# Side-chain swaps in a minibinder against a Bifidobacterium IrrE N-terminal-like domain

The starting design is a 66-residue minibinder with three helices and a long acidic loop. It sits against a largely helical face of an IrrE N-terminal-like domain-containing protein from Bifidobacterium.

Target sequence: MLIDRRITYTRKRCALVHELVHWRHGDDTSNGCNGGKLEQRCRRETAILLIDPAEYALAERMYDSNPYQIAAELNVTVQVIEDYKNWLHDSVAA

Starting design: NNRKRLKKIIKRFVKDDDDDDGDGDDDDDDEDERIFRRILRLLSRFFDDDEIKMIRSVFREVLSES

Predicted complex (target, then binder):
């Protein structure tokens, strides 16, 4: 069983960025006033902030679109990778 | 003024980096600062200068209180 401190730092980094995006928009999640649309917007912006498109393209080619391997390569959570892929699909589908 | 909310967010981050039980006087501040500086570099892509200055100012305040 392997415990990797890099996984802990990756989660903290993604969480901090996510909370800062909420702060930037004026969301106060501690009050619980904002709905799911605001959360979806914040998750998208968090993913865009954390992922460089050139680095993502290289990692995607390297790992054949495996989100777990791409997330490890880019030091983000799998959730961030999935949110980034959803943003790409929405942008290209136009 | 959202400074209080920002301070709460940053305090949560600093407290969560205390992996040592009850004695994080010296080592965790250096690691937190390195991680935080990297995060500020990422934020500069989307956050404006005023937002970055406030985030940095609050981070320094929180570290001085710890």
């Amino acid at each position: 069983m392997l415990i990797d401190r890099r996984i802990t730092y990756t989660r903290k980094r993604c969480a901090l960025v996510h909370e800062l995006v909420h702060w930037r928009h004026g969301d106060d999640t501690s009050n619980g006033c904002n709905g799911g649309k605001l959360e979806q917007r914040c998750r998208r912006e968090t993913a865009i902030l954390l992922i460089d498109p050139a680095e993502y393209a290289l990692a995607e080619r390297m790992y054949d679109s495996n989100p777990y391997q791409i997330a490890a390569e880019l030091n983000v959570t799998v959730q961030v990778i999935e949110d980034y892929k959803n943003w790409l699909h929405d942008s290209v589908a136009a | 003024n959202n400074r209080k909310r920002l301070k709460k967010i940053i305090k949560r981050f600093v407290k969560d980096d205390d992996d040592d039980d009850g004695d994080g006087d010296d080592d965790d501040d250096d690691e937190d600062e390195r991680i935080f500086r990297r995060i500020l570099r990422l934020l500069s892509r989307f956050f404006d200068d005023d937002e970055i200055k406030m985030i940095r100012s609050v981070f320094r305040e929180v570290l001085s209180e710890s």

All structures and binding effects described here are computed, and none is measured.

The binder's L6, I9, F47, E51, M54 and I55 gather around target W23, while its F13, F36 and I39 cover target L16. Further along, binder E31 and I35 rest on target Y9. Salt bridges join binder R12, D17 and E51 to target E19, K12 and R24, respectively. Each variant is compared with the parent sequence, the best design up to that point, and every swap is in the binder.

## 1. N1->S, I39->V and E51->A

With N1->S, I39->V and E51->A, the design is expected to be a stronger binder. Position 1 has no lasting contact before or after. In helix 2, the smaller valine keeps target L16 and trades R13 for V17. In helix 3, alanine stays against target W23 but gives up the salt bridge to R24. Elsewhere, binder D16 pairs with target R11, and binder I35 and R38 approach target R13.

The helices may settle better with smaller side chains, although no single swap can take the credit. This variant becomes the parent sequence.

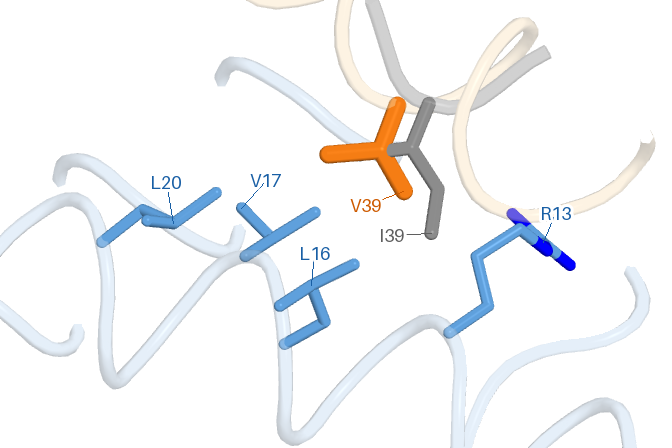
I39->V near target R13, L16, V17 and L20, with the old side chain gray, the new one orange and target residues blue. Throughout, dashed lines are the polar contacts of just the one model drawn; a bond that most other predictions lack is treated as absent in the text.

## 2. L6->M and V39->I

L6->M and V39->I give what is expected to be a weaker binder. Both residues reach further: M6 in helix 1 adds target L20 to W23, and I39 regains target R13. However, binder L43 leaves target L20, and binder D16 loses its salt bridge to target R11. The extra bulk may displace neighbouring contacts, and neither swap is kept.

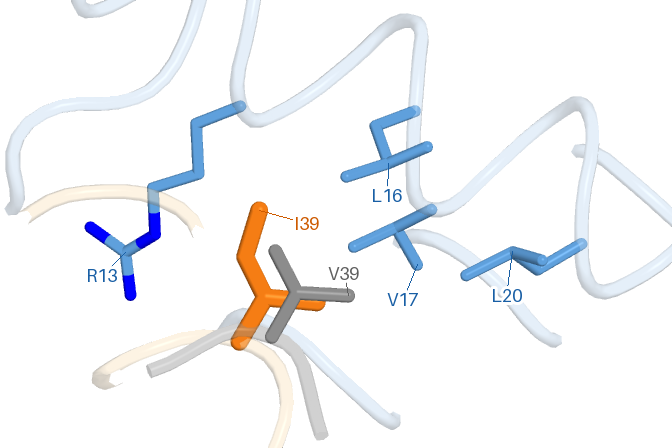
V39->I beside target R13, L16, V17 and L20.

## 3. L6->Q, I9->V and M54->S

A far weaker binder is expected from L6->Q, I9->V and M54->S, and the complex can no longer be modelled reliably. All three original residues lie against target W23, with I9 also touching target E19. Making them smaller or more polar together probably strips the indole ring of its nonpolar cover. The parent sequence stands.

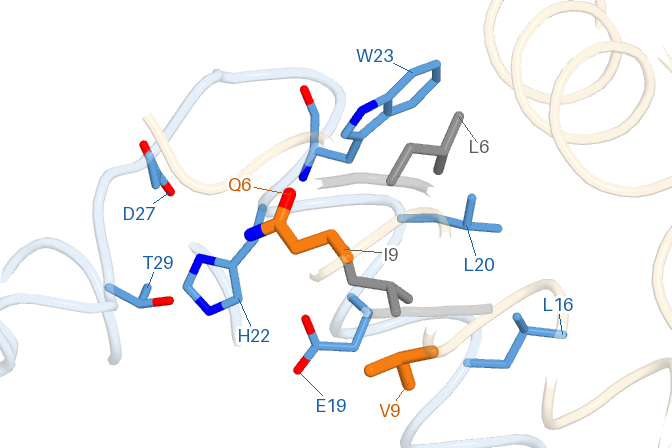
I9->V and L6->Q, with target residues including E19, L20 and W23.

## 4. D16->G

D16->G leaves the expected binding strength about the same. The loop aspartate forms a salt bridge with target R11, lies against target K12 and shares a backbone hydrogen bond with it. Glycine keeps none of these contacts, and why their loss costs so little is unclear. The swap is not adopted.

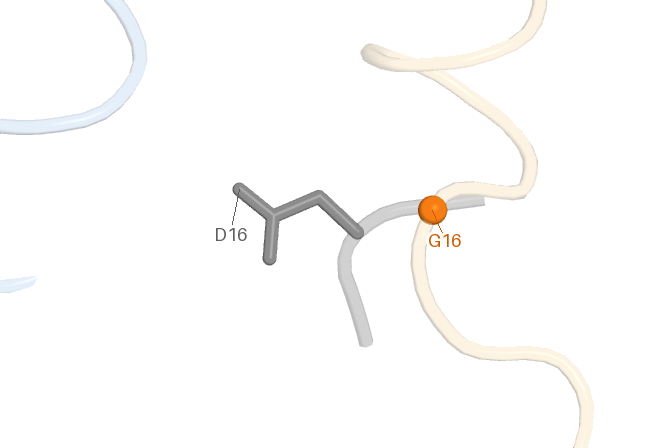
D16->G, with the old binder overlaid on the new pose and no target residue near enough to draw.

## 5. E31->F

The E31->F variant is expected to be a stronger binder. Glutamate at this helix 2 position touches only target Y9, whereas phenylalanine spreads across target R5, T8 and Y9. A broad ring plausibly suits the tyrosine and the nonpolar parts of its neighbours better than a carboxylate does. Binder D18 also gains a hydrogen bond to target T8, and binder I35 reaches target K12. F31 joins the parent sequence.

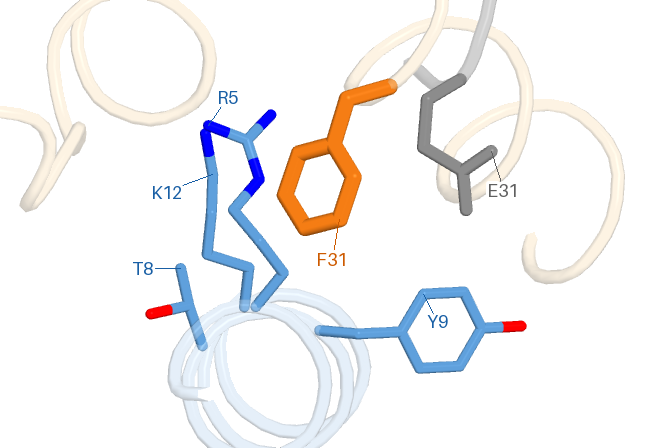
E31->F beside target R5, T8, Y9 and K12.

## 6. R5->V, L6->R and D19->K

Together, R5->V, L6->R and D19->K are expected to make a much weaker binder, for which no dependable pose emerges. In the parent sequence, binder R5 lies on target W23 and G26 and hydrogen-bonds to the backbone of D27, while binder D19 has no stable contact. Replacing L6 puts a charge into the nonpolar cluster around target W23. That is a plausible cause, though it is not tested alone, and all three swaps are dropped.

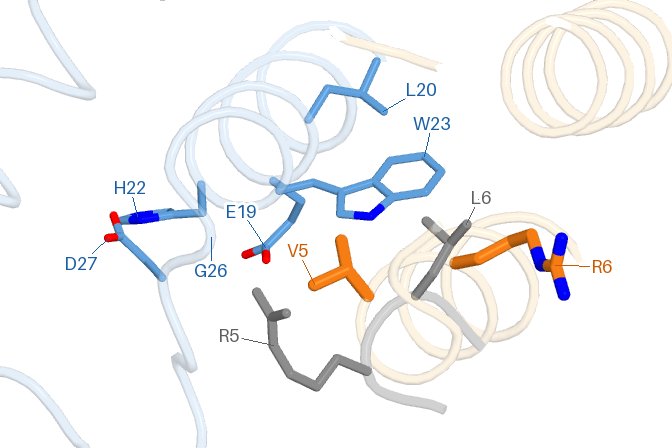
R5->V and L6->R near target E19, L20, H22, W23, G26 and D27.

## 7. D16->G with F31 present

Made in the parent sequence that carries F31, D16->G is expected to give a weaker binder. The contacts with target R11 and K12 disappear as before, but now the hydrogen bond from binder D18 to target T8 goes too. The aspartate may help position a loop that has more to lose in this background. D16 stays.

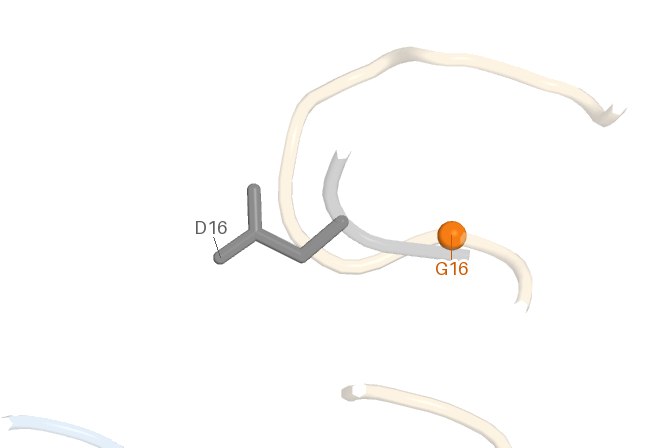
D16->G, with the old binder superposed on the new pose and no target residue within drawing range.

## 8. F47->L

Little change in binding is expected from F47->L, in the loop between helices 2 and 3. Phenylalanine touches target L20 and R24, and leucine reaches only R24. Binder F46 also loses its backbone hydrogen bond to target R24, and binder I55 leaves target L20. The contacts do not explain why these losses are tolerated. The parent sequence keeps F47.

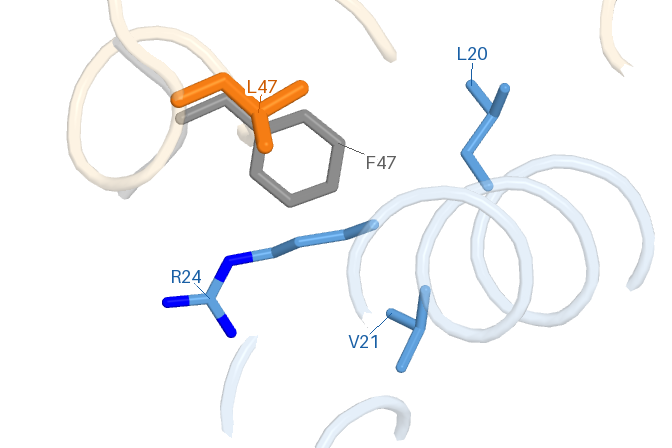
F47->L beside target L20, V21 and R24.

## 9. N2->S, D19->G and F47->L

The combination of N2->S, D19->G and F47->L is expected to bind about as well as the parent sequence. Serine keeps the backbone hydrogen bond to target W23 and adds a second hydrogen bond to it. Position 19 has no lasting contact with either residue, and L47 again lets go of target L20. The effects may be small or may offset each other, and none of the swaps is retained.

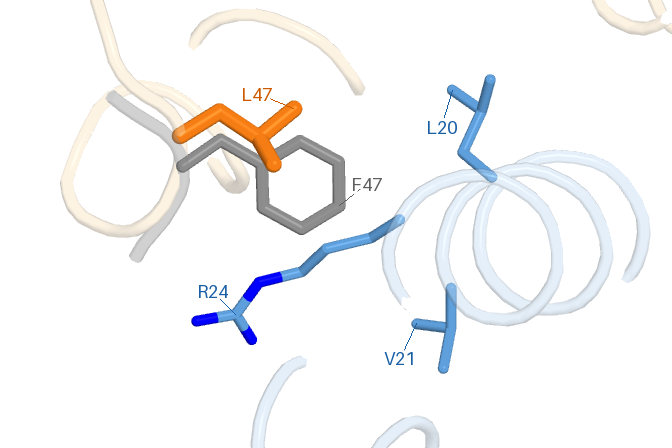
F47->L with target L20, V21 and R24.

## 10. L42->T and S66->Q

A stronger binder is expected from L42->T and S66->Q. In helix 2, leucine rests on target L50, while the shorter, branched threonine rests on L49 instead. The terminal residue 66 has no stable contact in either form. A better fit at position 42 is therefore the likelier explanation, although the swaps are not separated. Both enter the parent sequence.

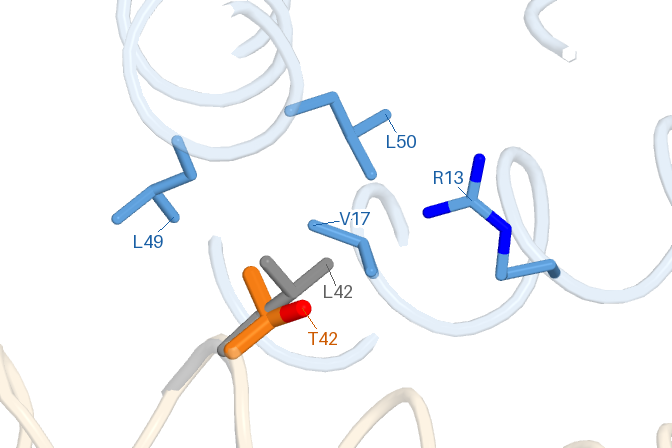
L42->T near target R13, V17, L49 and L50.

## 11. V14->W

V14->W is expected to produce a far weaker binder. The helix 1 valine only grazes target K12, whereas tryptophan presses onto target L16. Binder F13 and T42 pick up additional contacts, but binder D16 loses its hold on both target R11 and K12. The large ring probably forces the end of the helix and the adjoining loop out of place. V14 is retained.

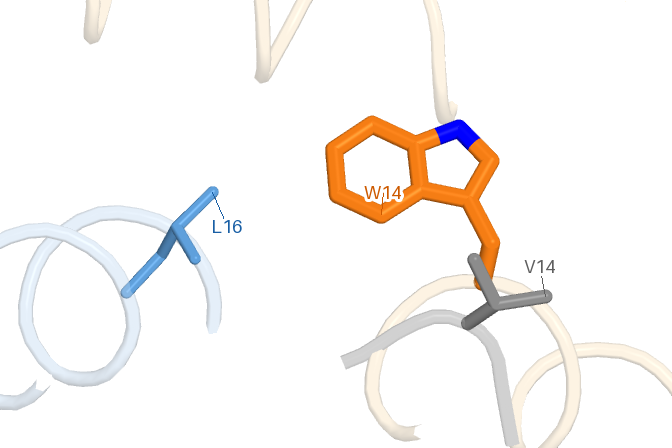
V14->W next to target L16.

## 12. R5->A, K8->R and G22->V

With R5->A, K8->R and G22->V, expected binding is essentially unchanged. Alanine only brushes target W23 and gives up the arginine's contacts with target G26 and D27. Positions 8 and 22 remain without lasting contacts, and binder D16 loses its backbone hydrogen bond to target K12. Binder R5 thus appears dispensable, which suggests that its removal alone does not account for variant 6. The parent sequence is unaltered.

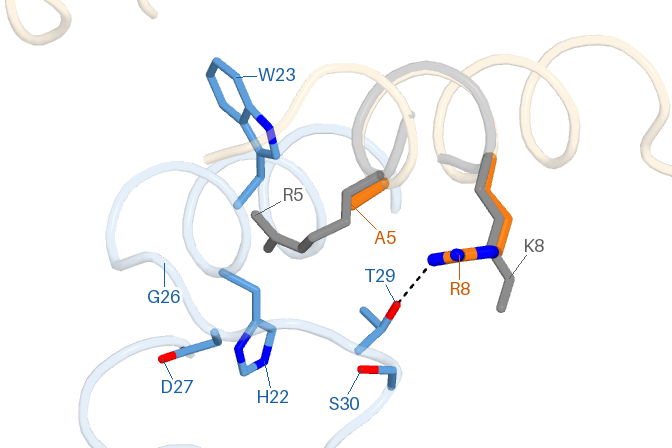
R5->A and K8->R, with target residues including W23, G26 and D27.

## 13. N2->S

On its own, N2->S is expected to be neither a stronger nor a weaker binder. In the current parent sequence, asparagine already makes both hydrogen bonds to target W23 and also lies against it. Serine keeps the bonds without the packing, so either small polar residue seems adequate. N2 remains.

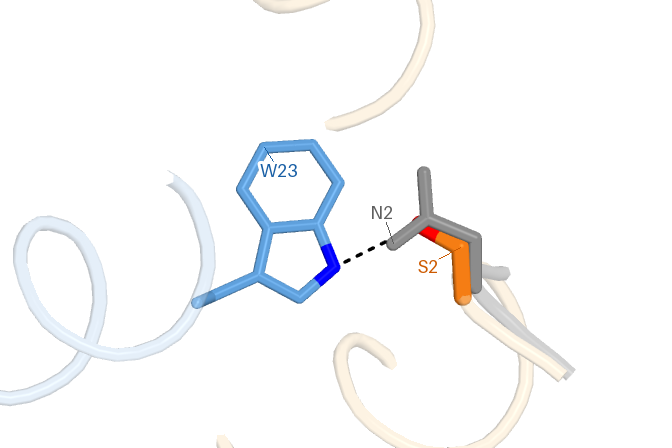
N2->S beside target W23.

## 14. N2->S and R38->E

Pairing N2->S with R38->E makes no clear difference to expected binding. Serine behaves as in the previous variant. In helix 2, glutamate still lies against target R13 and removes a close approach of two positive charges, but no salt bridge appears. Solvent may already screen the repulsion. Neither swap is carried forward.

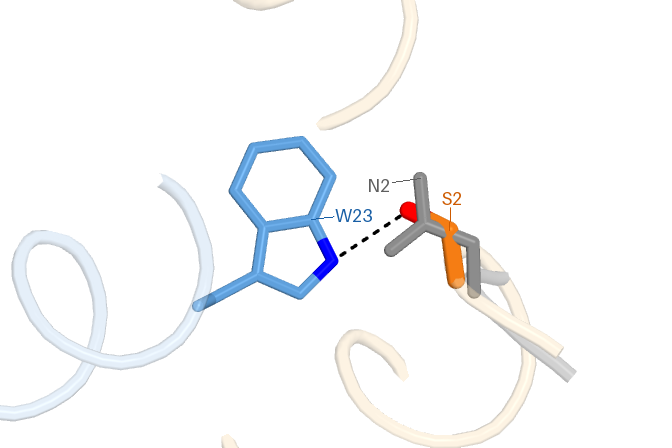
N2->S with target W23.

## 15. F46->Q

The F46->Q variant is expected to be a comparable binder. Like phenylalanine, glutamine at this loop position touches target L49 and keeps the backbone hydrogen bond to target R24. The position therefore seems not to need an aromatic ring. The parent sequence stays as it is.

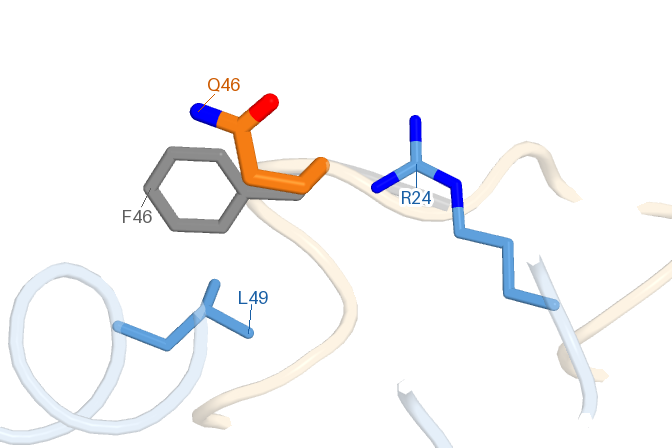
F46->Q near target R24 and L49.

## 16. F13->M, F31->I and M54->Y

F13->M, F31->I and M54->Y yield what is expected to be a much weaker binder. M13 keeps target L16 but loses K12, I31 touches target Y9 without reaching R5 or T8, and Y54 stays on target W23. Binder D16 loses its backbone hydrogen bond to target K12, and the salt bridges from binder D18 and D28 to target R11 and R5 break.

Removing two rings probably loosens this end of the interface, consistent with variant 5, though the bulkier Y54 may also contribute. The swaps are discarded.

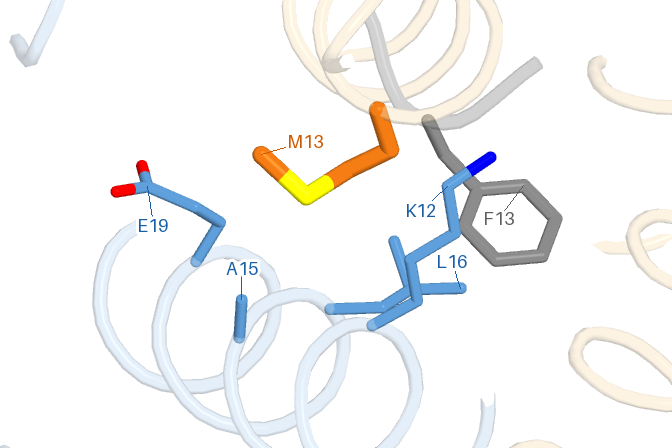
F13->M beside target K12, A15, L16 and E19.

## 17. F47->L with T42 and Q66 present

In the updated parent sequence, F47->L again leaves expected binding about level. Leucine keeps target R24 and loses L20, suggesting that the ring's extra reach adds little. The swap is not taken up.

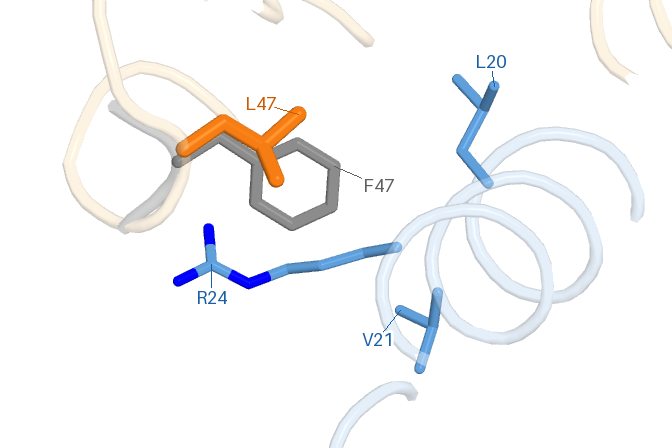
F47->L near target L20, V21 and R24.

## What the predictions favor

The best design is variant 10, which carries N1->S, E31->F, I39->V, L42->T, E51->A and S66->Q. It is expected to be a far stronger binder than the starting design, and its interface is modelled with confidence.

Final design: SNRKRLKKIIKRFVKDDDDDDGDGDDDDDDFDERIFRRVLRTLSRFFDDDAIKMIRSVFREVLSEQ

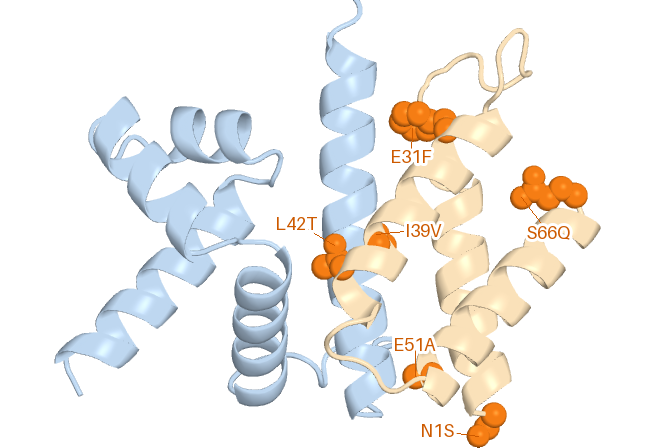
The final complex, with the target pale blue, the binder pale orange and side chains that differ from the start as orange spheres.

The predictions favor nonpolar cover for target W23, supplied by binder L6, I9, M54 and I55. They also favor phenylalanine at binder position 31, across target R5, T8 and Y9, which is the only gain traced to a single swap. Binder F13 over target K12 and L16 appears worth keeping, as do compact residues at 39 and 42, facing target L16, V17 and L49, although this evidence comes from combined swaps.

Acidic binder residues complement the target's basic patch: D16 and D18 pair with R11, D19 and D28 with R5, and D32 with K12. Of these, D16 is shown to matter in the predictions once F31 is present. Binder positions 2, 5, 38, 46 and 47 accept some replacements with little expected effect.

The predictions argue against a bulky ring at binder position 14 and glycine at 16 alongside F31. Less directly, they also argue against polar or charged residues at position 6 and against thinning the nonpolar cluster around target W23.